# Side-chain replacements in a minibinder for the Miro domain of Mitochondrial Rho GTPase 1

The target was the Miro domain of human Mitochondrial Rho GTPase 1.

Target sequence: RNVFRCNVIGVKNCGKSGVLQALLGRNLMRQKKIREDHKSYYAINTVYVYGQEKYLLLHDISESEFLTEAEIICDVVCLVYDVSNPKSFEYCARIFKQHFMDSRIPCLIVAAKSDLHEVKQEYSISPTDFCRKHKMPPPQAFTCNTADAPSKDIFVKLTTMAMY

Starting binder sequence: GPGPRSVEGLSREELILLIQALLRMYNGLSPEERRIIEDALPFMSKDELIELYRELRRAVEEEQREEERQ

Modelled complex:
């Protein structure tokens, strides 16, 4: 297998659109204000794993109380919260518990806007403890607000998790 | 890295997934034009899918380069 679907999930304005824009989905910068069309946020990320070319398809999933069956079907899940928004992790935890906790679909927690002041999340346990409890990798810091190119580590990790 | 040059090794199903993603990224098509292409994908040969992929990829890359010049 060489093509993997990654659904990107998080509250509105948590930085999930920024994750796609910063790495591949730059189409938002030109088109977001032109026609007021509802935009479908997709990106293709080319990732090399053990010298083999892989394609990670990123799909930005709209915030909702429940996900549809079409929104659940993927090879790997990227759950994004905003380190500066104290209410943003609860959504990730709820969606994980509702749709992915008992599934075989691997999940990665991404702590977006990691350049901003980090606040305590309003949830019963910390994101780090949540990941430990559910046997997930620790939350992965991410920001596109740097002088350097954004880290590609999360895309390699997502692709590797989807493969194995 | 060198990018997605080795698409000849992908299955038809994998090529269709890539093309569908490119159609959603590309802003040069009307919703009707996009739907017509999406509906045609299951009936296209692998060679036709490869040609479409390369054309769409090129179009999306040009669109993104224009955005970077802004």
């Amino acid at each position: 297998r060489n093509v993997f679907r990654c659904n990107v999930i998080g509250v509105k304005n948590c930085g999930k659109s920024g994750v796609l824009q910063a790495l591949l989905g730059r189409n938002l910068m030109r088109q977001k204000k032109i026609r007021e069309d509802h935009k479908s946020y997709y990106a293709i990320n080319t990732v090399y794993v053990y010298g083999q070319e892989k394609y990670l398809l990123l799909h930005d999933i709209s915030e909702s109380e429940f996900l549809t069956e079409a929104e659940i079907i993927c090879d790997v899940v990227c759950l994004v919260y905003d380190v500066s928004n104290p209410k943003s992790f609860e959504y990730c935890a709820r969606i994980f518990k509702q749709h992915f906790m008992d599934s075989r679909i691997p999940c990665l927690i991404v702590a977006a806007k990691s350049d901003l002041h980090e606040v305590k999340q309003e949830y019963s346990i910390s994101p780090t403890d949540f990941c430990r409890k559910h046997k997930m990798p620790p939350p992965q810091a991410f920001t596109c607000n740097t002088a350097d190119a954004p880290s590609k580590d999360i895309f390699v990790k997502l692709t590797t998790m989807a493969m194995y | 890295g060198p990018g997605p040059r080795s698409v000849e090794g992908l299955s038809r199903e994998e090529l269709i997934l890539l093309i569908q993603a490119l159609l959603r990224m590309y802003n040069g098509l009307s919703p009707e034009e996009r739907r017509i292409i999406e509906d045609a994908l299951p009936f296209m040969s692998k060679d036709e899918l490869i040609e479409l992929y390369r054309e769409l990829r090129r179009a999306v890359e040009e669109e993104q380069r224009e955005e970077e010049r802004q």

Nothing was tested at the bench, so all structures and effects on binding are a model's predictions.

## Ala21Thr + Arg24Lys

Both replacements lay in binder helix 2, where Ala21 rested against target Ile44 and Arg24 against target Tyr42. The candidate slightly outperformed the starting binder in silico and became the working design. The binder shifted, although both positions kept their partners. Threonine may have filled more space beside Ile44, while lysine still offered a long aliphatic stem to the tyrosine ring, but neither could be credited separately.

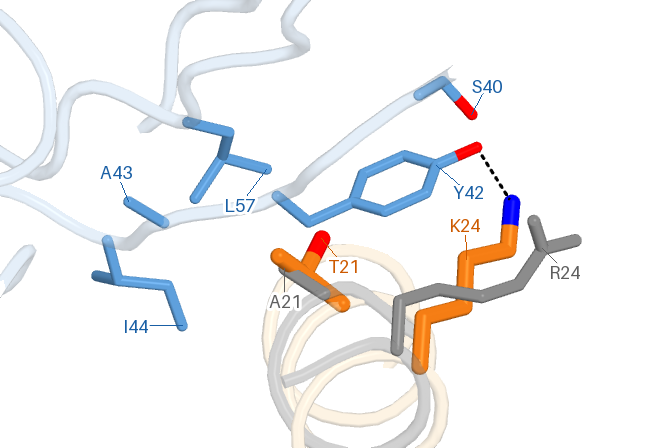
Ala21Thr + Arg24Lys, with old side chains in gray, new ones in orange and target residues, including Tyr42, Ile44 and Leu57, in blue. Throughout, dashed lines are the polar contacts of just the one model drawn; the description keeps to bonds found in a majority of the models.

## Gln64His

Gln64, in binder helix 4, only grazed target Leu24. With histidine there, the candidate ran about level in silico, and the working design stood. In a shifted pose, His64 lay against target Leu24 and Asn27 and hydrogen-bonded to the latter. These added contacts brought no clear predicted benefit.

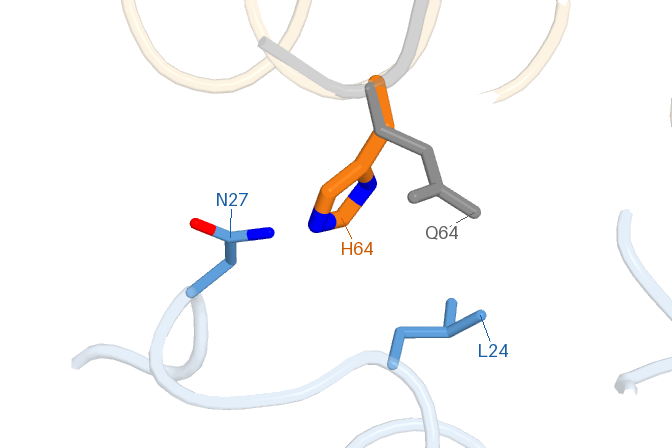
Gln64His near target Leu24 and Asn27, with the old binder overlaid on the new pose.

## Leu18Val + Gln64Met

Leu18 of binder helix 2 contacted target Val3, Ile44 and Tyr55, while binder Gln64 brushed target Leu24. The pair roughly matched the working design in silico and was not kept. As the binder moved, the shorter Val18 lost Ile44, and Met64 reached target Leu23 and Leu28. A loss and a gain may have cancelled, or both may have mattered little.

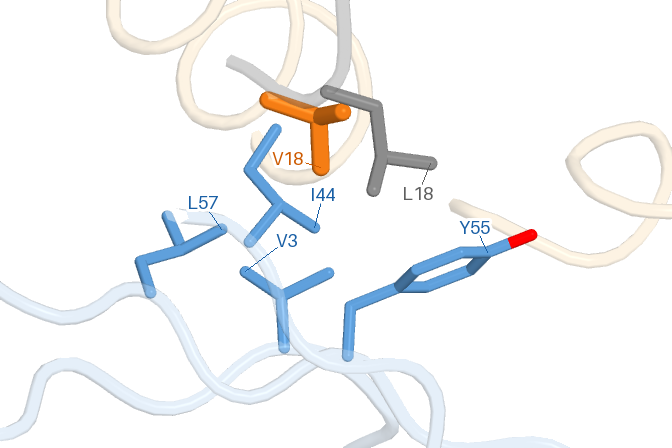
Leu18Val among target Val3, Ile44, Tyr55 and Leu57.

## Glu63Leu

Glu63, in binder helix 4, had no lasting contact with the target. Its replacement underperformed the working design in silico. Leu63 found no partner either, and new backbone hydrogen bonds from the binder's tail to target Lys32 did not explain the decline. The glutamate may have served the binder's own structure.

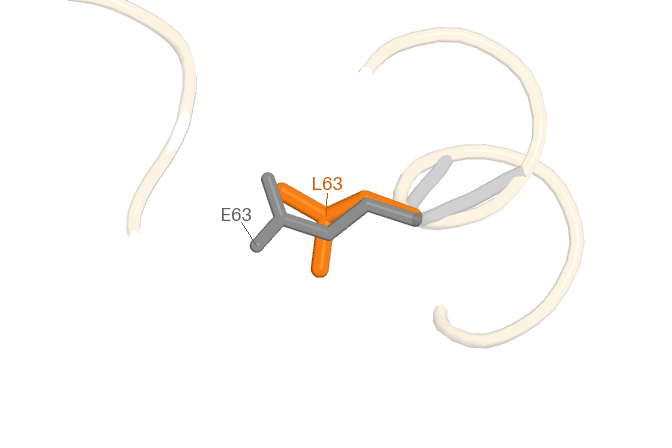
Glu63Leu, with the old binder superimposed on the new pose.

## Gly9Asn + Leu10Ser

Gly9 in binder helix 1 had no regular partner, whereas the adjoining loop residue Leu10 nestled against target Asn2, Val3 and Tyr55. The result in silico was a near tie, leaving the working design in place. Both new residues skimmed Asn2, and Ser10 also grazed Val3. Fresh contacts from binder Pro2 and Pro4 may have offset the lost leucine packing.

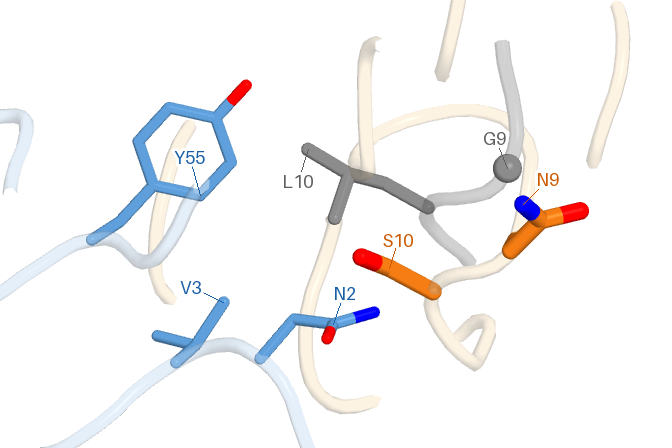
Gly9Asn + Leu10Ser beside target Asn2, Val3 and Tyr55.

## Met25Arg + Glu67Asp

Met25 in binder helix 2 covered target Tyr42, Ala43 and Ile44, and Glu67 in helix 4 lightly touched target Arg26, Arg30 and Gln31. This candidate underperformed the working design in silico by a wide margin, and could not be placed reliably on the target. Forcing a charge onto a largely nonpolar stretch of strand was a plausible cause, though the aspartate's share was unknown.

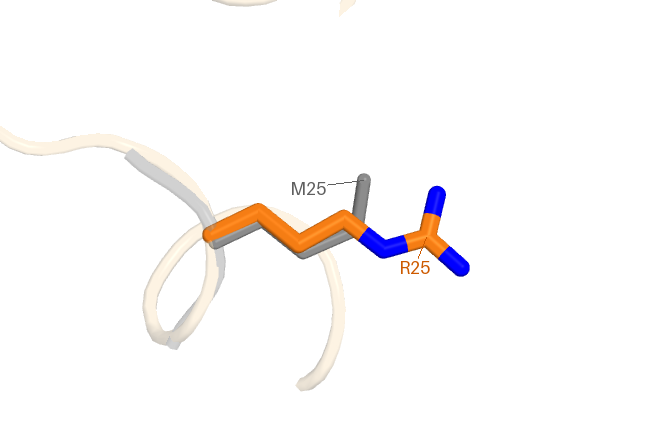
Met25Arg, with the old binder laid over the new pose.

## Leu10Val + Glu14Tyr

Binder Leu10 sat against target Asn2, Val3 and Tyr55. Glu14, in binder helix 2, touched Asn2 and Val3 and hydrogen-bonded to their backbone. Together the replacements badly underperformed the working design in silico, leaving no trustworthy pose. A carboxylate can accept hydrogen bonds from neighbouring backbone amides, an arrangement that tyrosine probably could not reproduce. The smaller valine may have added to the damage.

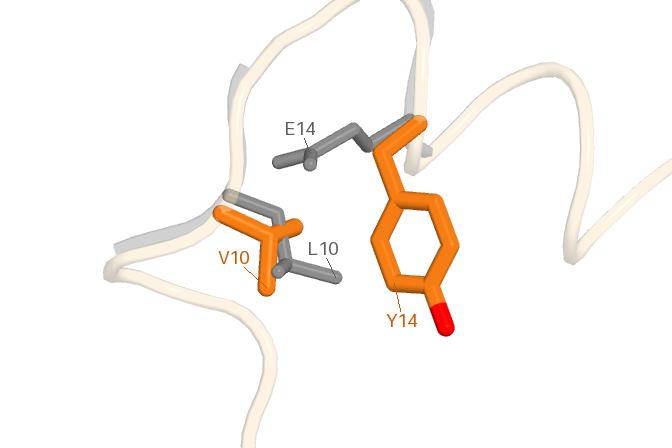
Leu10Val + Glu14Tyr, with the old binder overlaid on the new pose.

## Gly9Ser + Leu22Met

Binder Gly9 lacked a steady partner, and Leu22 in helix 2 leaned on target Ile44. In silico the candidate was on a par with the working design, which was retained. Ser9 grazed target Asn2, and Met22 kept the Ile44 contact in a shifted pose. That suggested position 22 could accept another hydrophobic side chain of similar size.

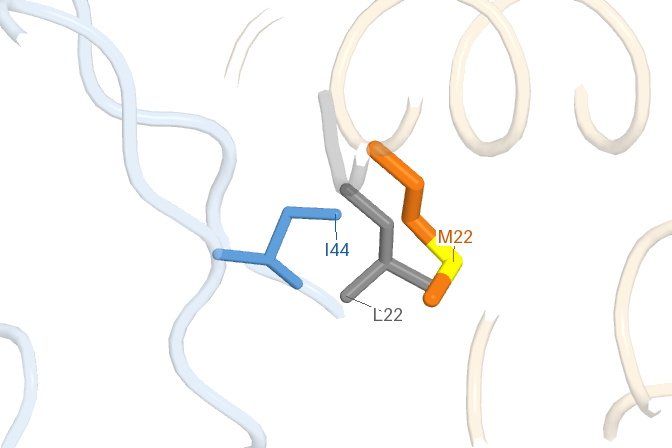
Leu22Met next to target Ile44.

## Gln64Tyr

Tyrosine replaced binder Gln64, which had only a glancing contact with target Leu24. Performance in silico hardly moved, and the replacement was dropped. The ring settled against Leu24, and binder Glu67 gained salt bridges to target Arg26 and Lys32. As with histidine, extra contacts along helix 4 appeared to be worth little.

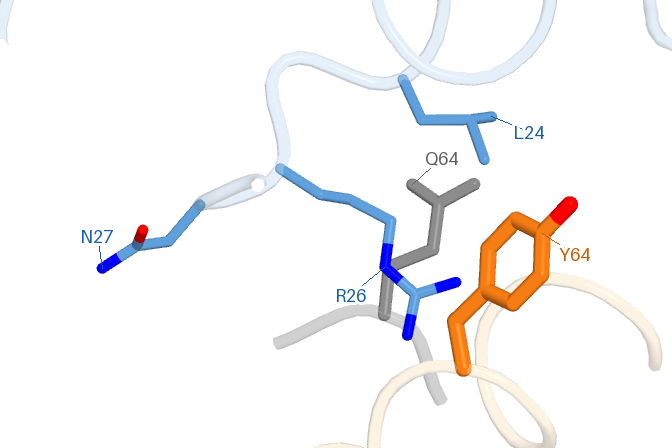
Gln64Tyr with target Leu24, Arg26 and Asn27.

## Gly3Ser + Pro4Asp

In the binder's N-terminal loop, Gly3 just reached target Glu53, and Pro4 had no persistent contact. The candidate outperformed the working design in silico and took its place. Neither Ser3 nor Asp4 engaged the target steadily, so contacts did not explain the gain. Altered loop flexibility or charge might have contributed, through either replacement.

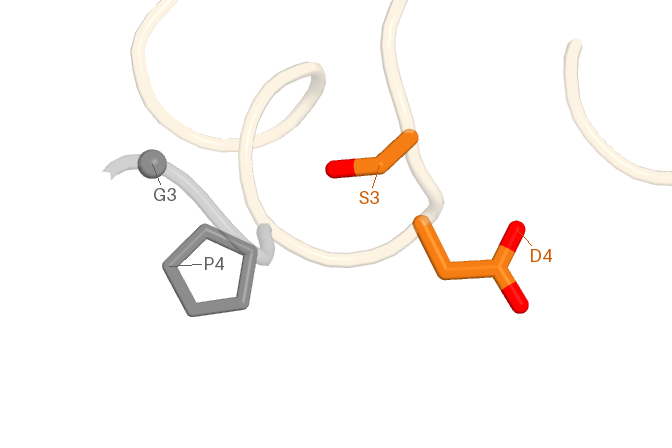
Gly3Ser + Pro4Asp, with the old binder superimposed on the new pose.

## Thr21Val

Thr21, introduced earlier into binder helix 2, lay against target Ile44. Valine outperformed it in silico and was carried into the working design. Val21 kept Ile44 and also reached target Leu57. The two side chains have nearly the same shape, but valine carries a methyl in place of the hydroxyl, which probably suited these hydrophobic strand residues better. Made alone, this replacement could be credited with the gain.

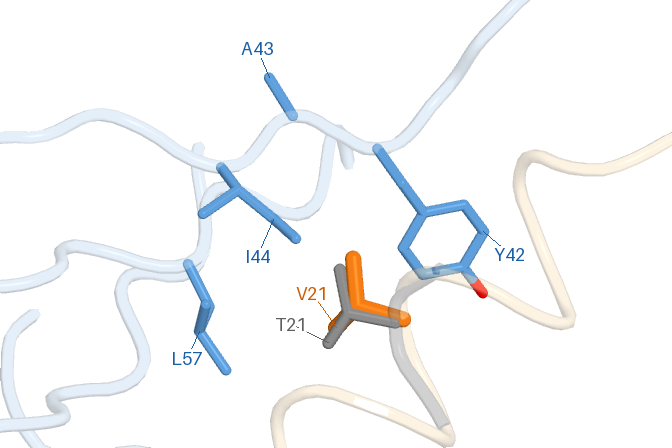
Thr21Val among target Tyr42, Ala43, Ile44 and Leu57.

## Leu18Val + Glu67Leu

Binder Leu18 now touched target Val3 and Ile44, and binder Glu67 formed a salt bridge with target Arg26. The candidate drew about even with the working design in silico and was set aside. Val18 again lost Ile44, while Leu67 traded the salt bridge for contact with target His38. Position 18 seemed to tolerate a smaller hydrophobic residue, and the bridge looked dispensable.

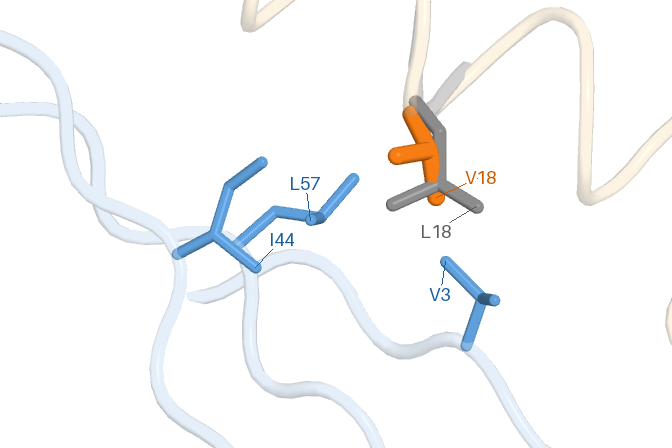
Leu18Val near target Val3, Ile44 and Leu57.

## Glu14His + Lys24Tyr

In binder helix 2, Glu14 hydrogen-bonded to the backbone of target Asn2 and Val3, and Lys24 lay along target Tyr42. In silico this pair greatly underperformed the working design, and no dependable pose emerged. Losing the carboxylate was again a likely cause, since histidine is a poor mimic of it, although a bulky ring at position 24 could also have interfered.

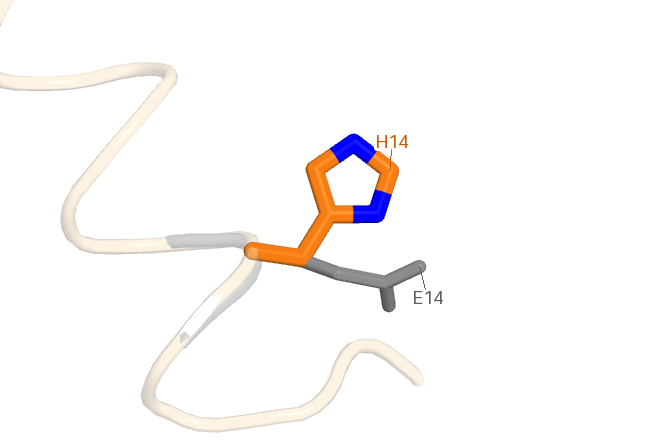
Glu14His, with the old binder laid over the new pose.

## Leu10Tyr + Arg69Asp

Binder Leu10 contacted target Asn2, Val3 and Tyr55, while Arg69 in helix 4 brushed target Arg30. The candidate heavily underperformed the working design in silico. Both new residues kept the old partners, but nearby contacts rearranged, and binder Glu14 lost its hydrogen bond to the Val3 backbone. The larger ring may have pushed the glutamate out of position. An effect of the charge reversal at position 69 could not be excluded.

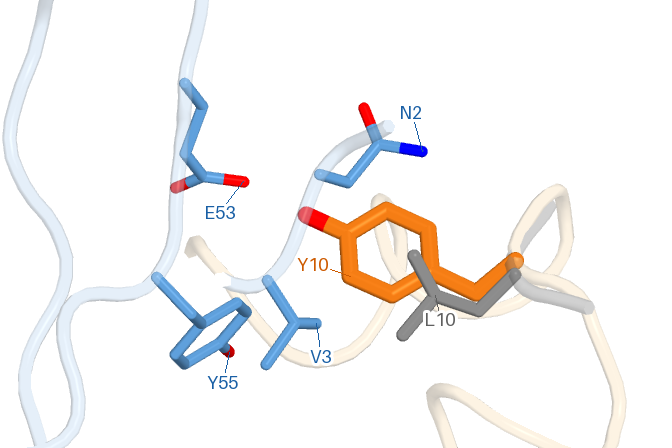
Leu10Tyr beside target Asn2, Val3, Glu53 and Tyr55.

## Lys24Leu + Met25Ala

Binder Lys24 and Met25 both rested on target Tyr42, and the methionine also covered target Ile44. Replacing them gave a candidate that underperformed the working design sharply in silico. The binder moved: Leu24 kept Tyr42 and made a backbone hydrogen bond to target Lys32, but Ala25 left the strand for target Met29. Alanine was probably too small to fill the methionine's place. Neither this candidate nor the one with Arg25 isolated that position, but both pointed to a need for nonpolar bulk.

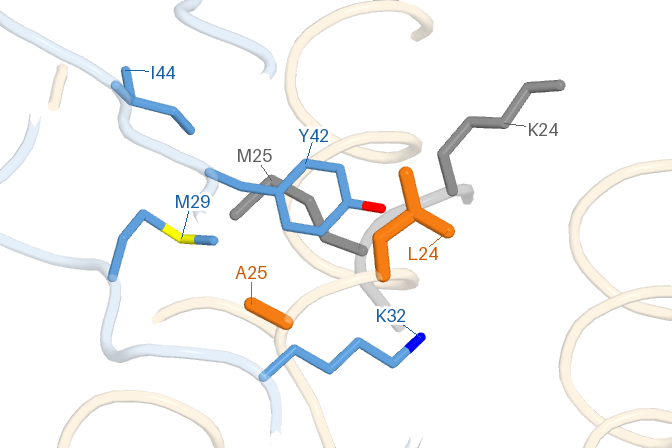
Lys24Leu + Met25Ala with target Met29, Lys32, Tyr42 and Ile44.

## Gly1Asn + Leu17Glu

The backbone of binder Gly1 hydrogen-bonded to target Thr46, and Leu17 in helix 2 pressed against target Val3 and Arg5. The working design far outperformed this candidate in silico. Asn1 had no stable contact, and Glu17 only skimmed target Val3, Arg5 and Leu57, forming no salt bridge with the arginine. Val3 also lost its hydrogen bond to binder Glu14 and its packing with binder Leu18. The added charge probably unsettled this hydrophobic cluster, though Asn1 may have contributed.

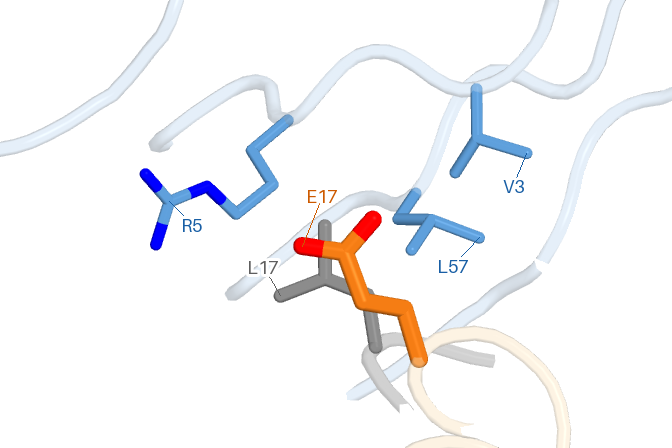
Leu17Glu near target Val3, Arg5 and Leu57.

## Ser6Arg

Ser6 in binder helix 1 made a hydrogen bond to target Glu53. Arginine performed much the same in silico and was not adopted. It packed against Glu53 and formed a salt bridge, but the pose shifted and binder Gly1 lost its bond to target Thr46. Ion pairs must compete with water, which may have limited the benefit.

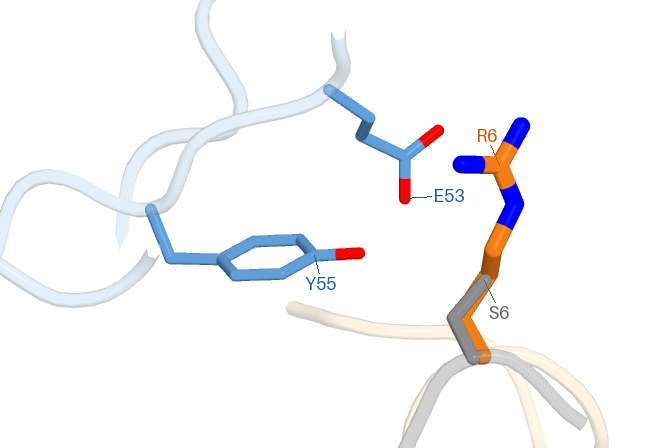
Ser6Arg beside target Glu53 and Tyr55.

## Asn27Leu

Asn27, in the loop after binder helix 2, made no sustained target contact. Leucine there neither outperformed nor underperformed appreciably in silico, so the working design stayed. Leu27 grazed target His38, and helix 4 picked up contacts with target Leu28, Met29 and His38. These were perhaps too peripheral to matter.

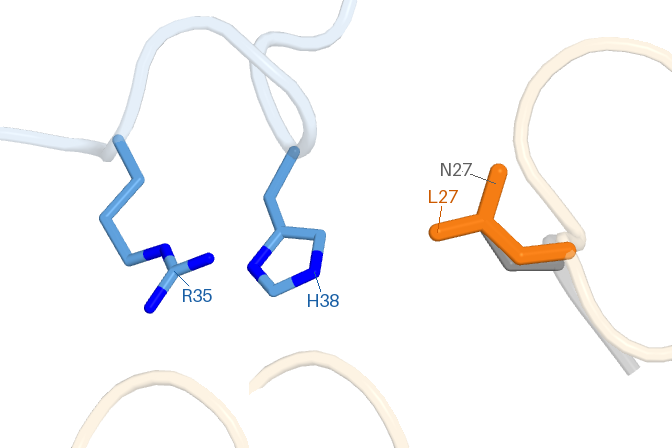
Asn27Leu near target Arg35 and His38.

## Glu14Tyr + Glu67Ser

Binder Glu14 held the backbone of target Asn2 and Val3, while binder Glu67 paired with target Arg26. The candidate severely underperformed the working design in silico, and its placement was uncertain. Because Glu67 had earlier given way to leucine without evident cost, the loss of Glu14 was the likelier explanation.

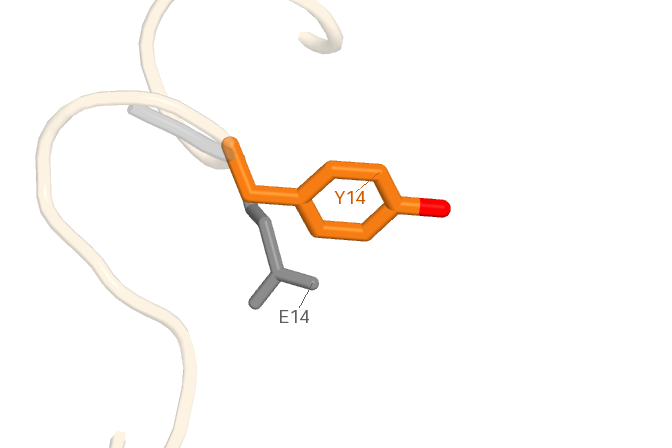
Glu14Tyr, with the old binder overlaid on the new pose.

## The final design: Gly3Ser + Pro4Asp + Ala21Val + Arg24Lys

The best design overall was the one produced by Thr21Val. It far outperformed the starting binder in silico, and its interface was predicted with moderate confidence.

Final binder sequence: GPSDRSVEGLSREELILLIQVLLKMYNGLSPEERRIIEDALPFMSKDELIELYRELRRAVEEEQREEERQ

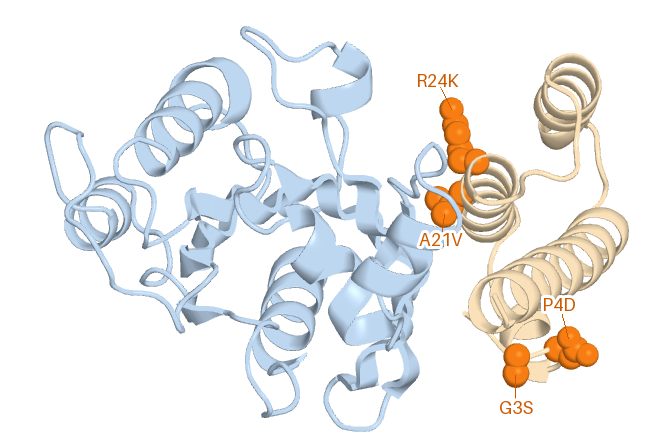
The whole final complex, with the target in pale blue, the binder in pale orange and side chains that differ from the start as orange spheres.

## What the predictions favored for this target

The predictions favored a hydrophobic face on binder helix 2, formed by Leu17, Leu18, Val21, Leu22 and Met25, laid across target strand residues Val3, Tyr42, Ile44 and Leu57. The clearest evidence came from position 21, where valine was preferred to threonine. Valine at 18 and methionine at 22 appeared acceptable, whereas candidates with glutamate at 17, or arginine or alanine at 25, fared much worse. At position 24, lysine or arginine supplied a long side chain to lie on target Tyr42.

The preferred polar anchor was binder Glu14, hydrogen-bonded to the backbone of target Asn2 and Val3. Every candidate without it lacked a reliable pose, although each carried a second replacement. Nearby, leucine suited binder position 10, serine was tolerated in one pairing, and valine and tyrosine appeared only in pairs that did poorly.

Away from this core, the predictions favored binder Ser3 with Asp4, and glutamate over leucine at 63, for reasons the contacts did not reveal. New contacts from binder positions 6, 27, 64 and 67 brought no clear gain. The modelled preference was to keep the carboxylate at 14 and the nonpolar bulk at 25, and to avoid putting charge into the hydrophobic face of helix 2.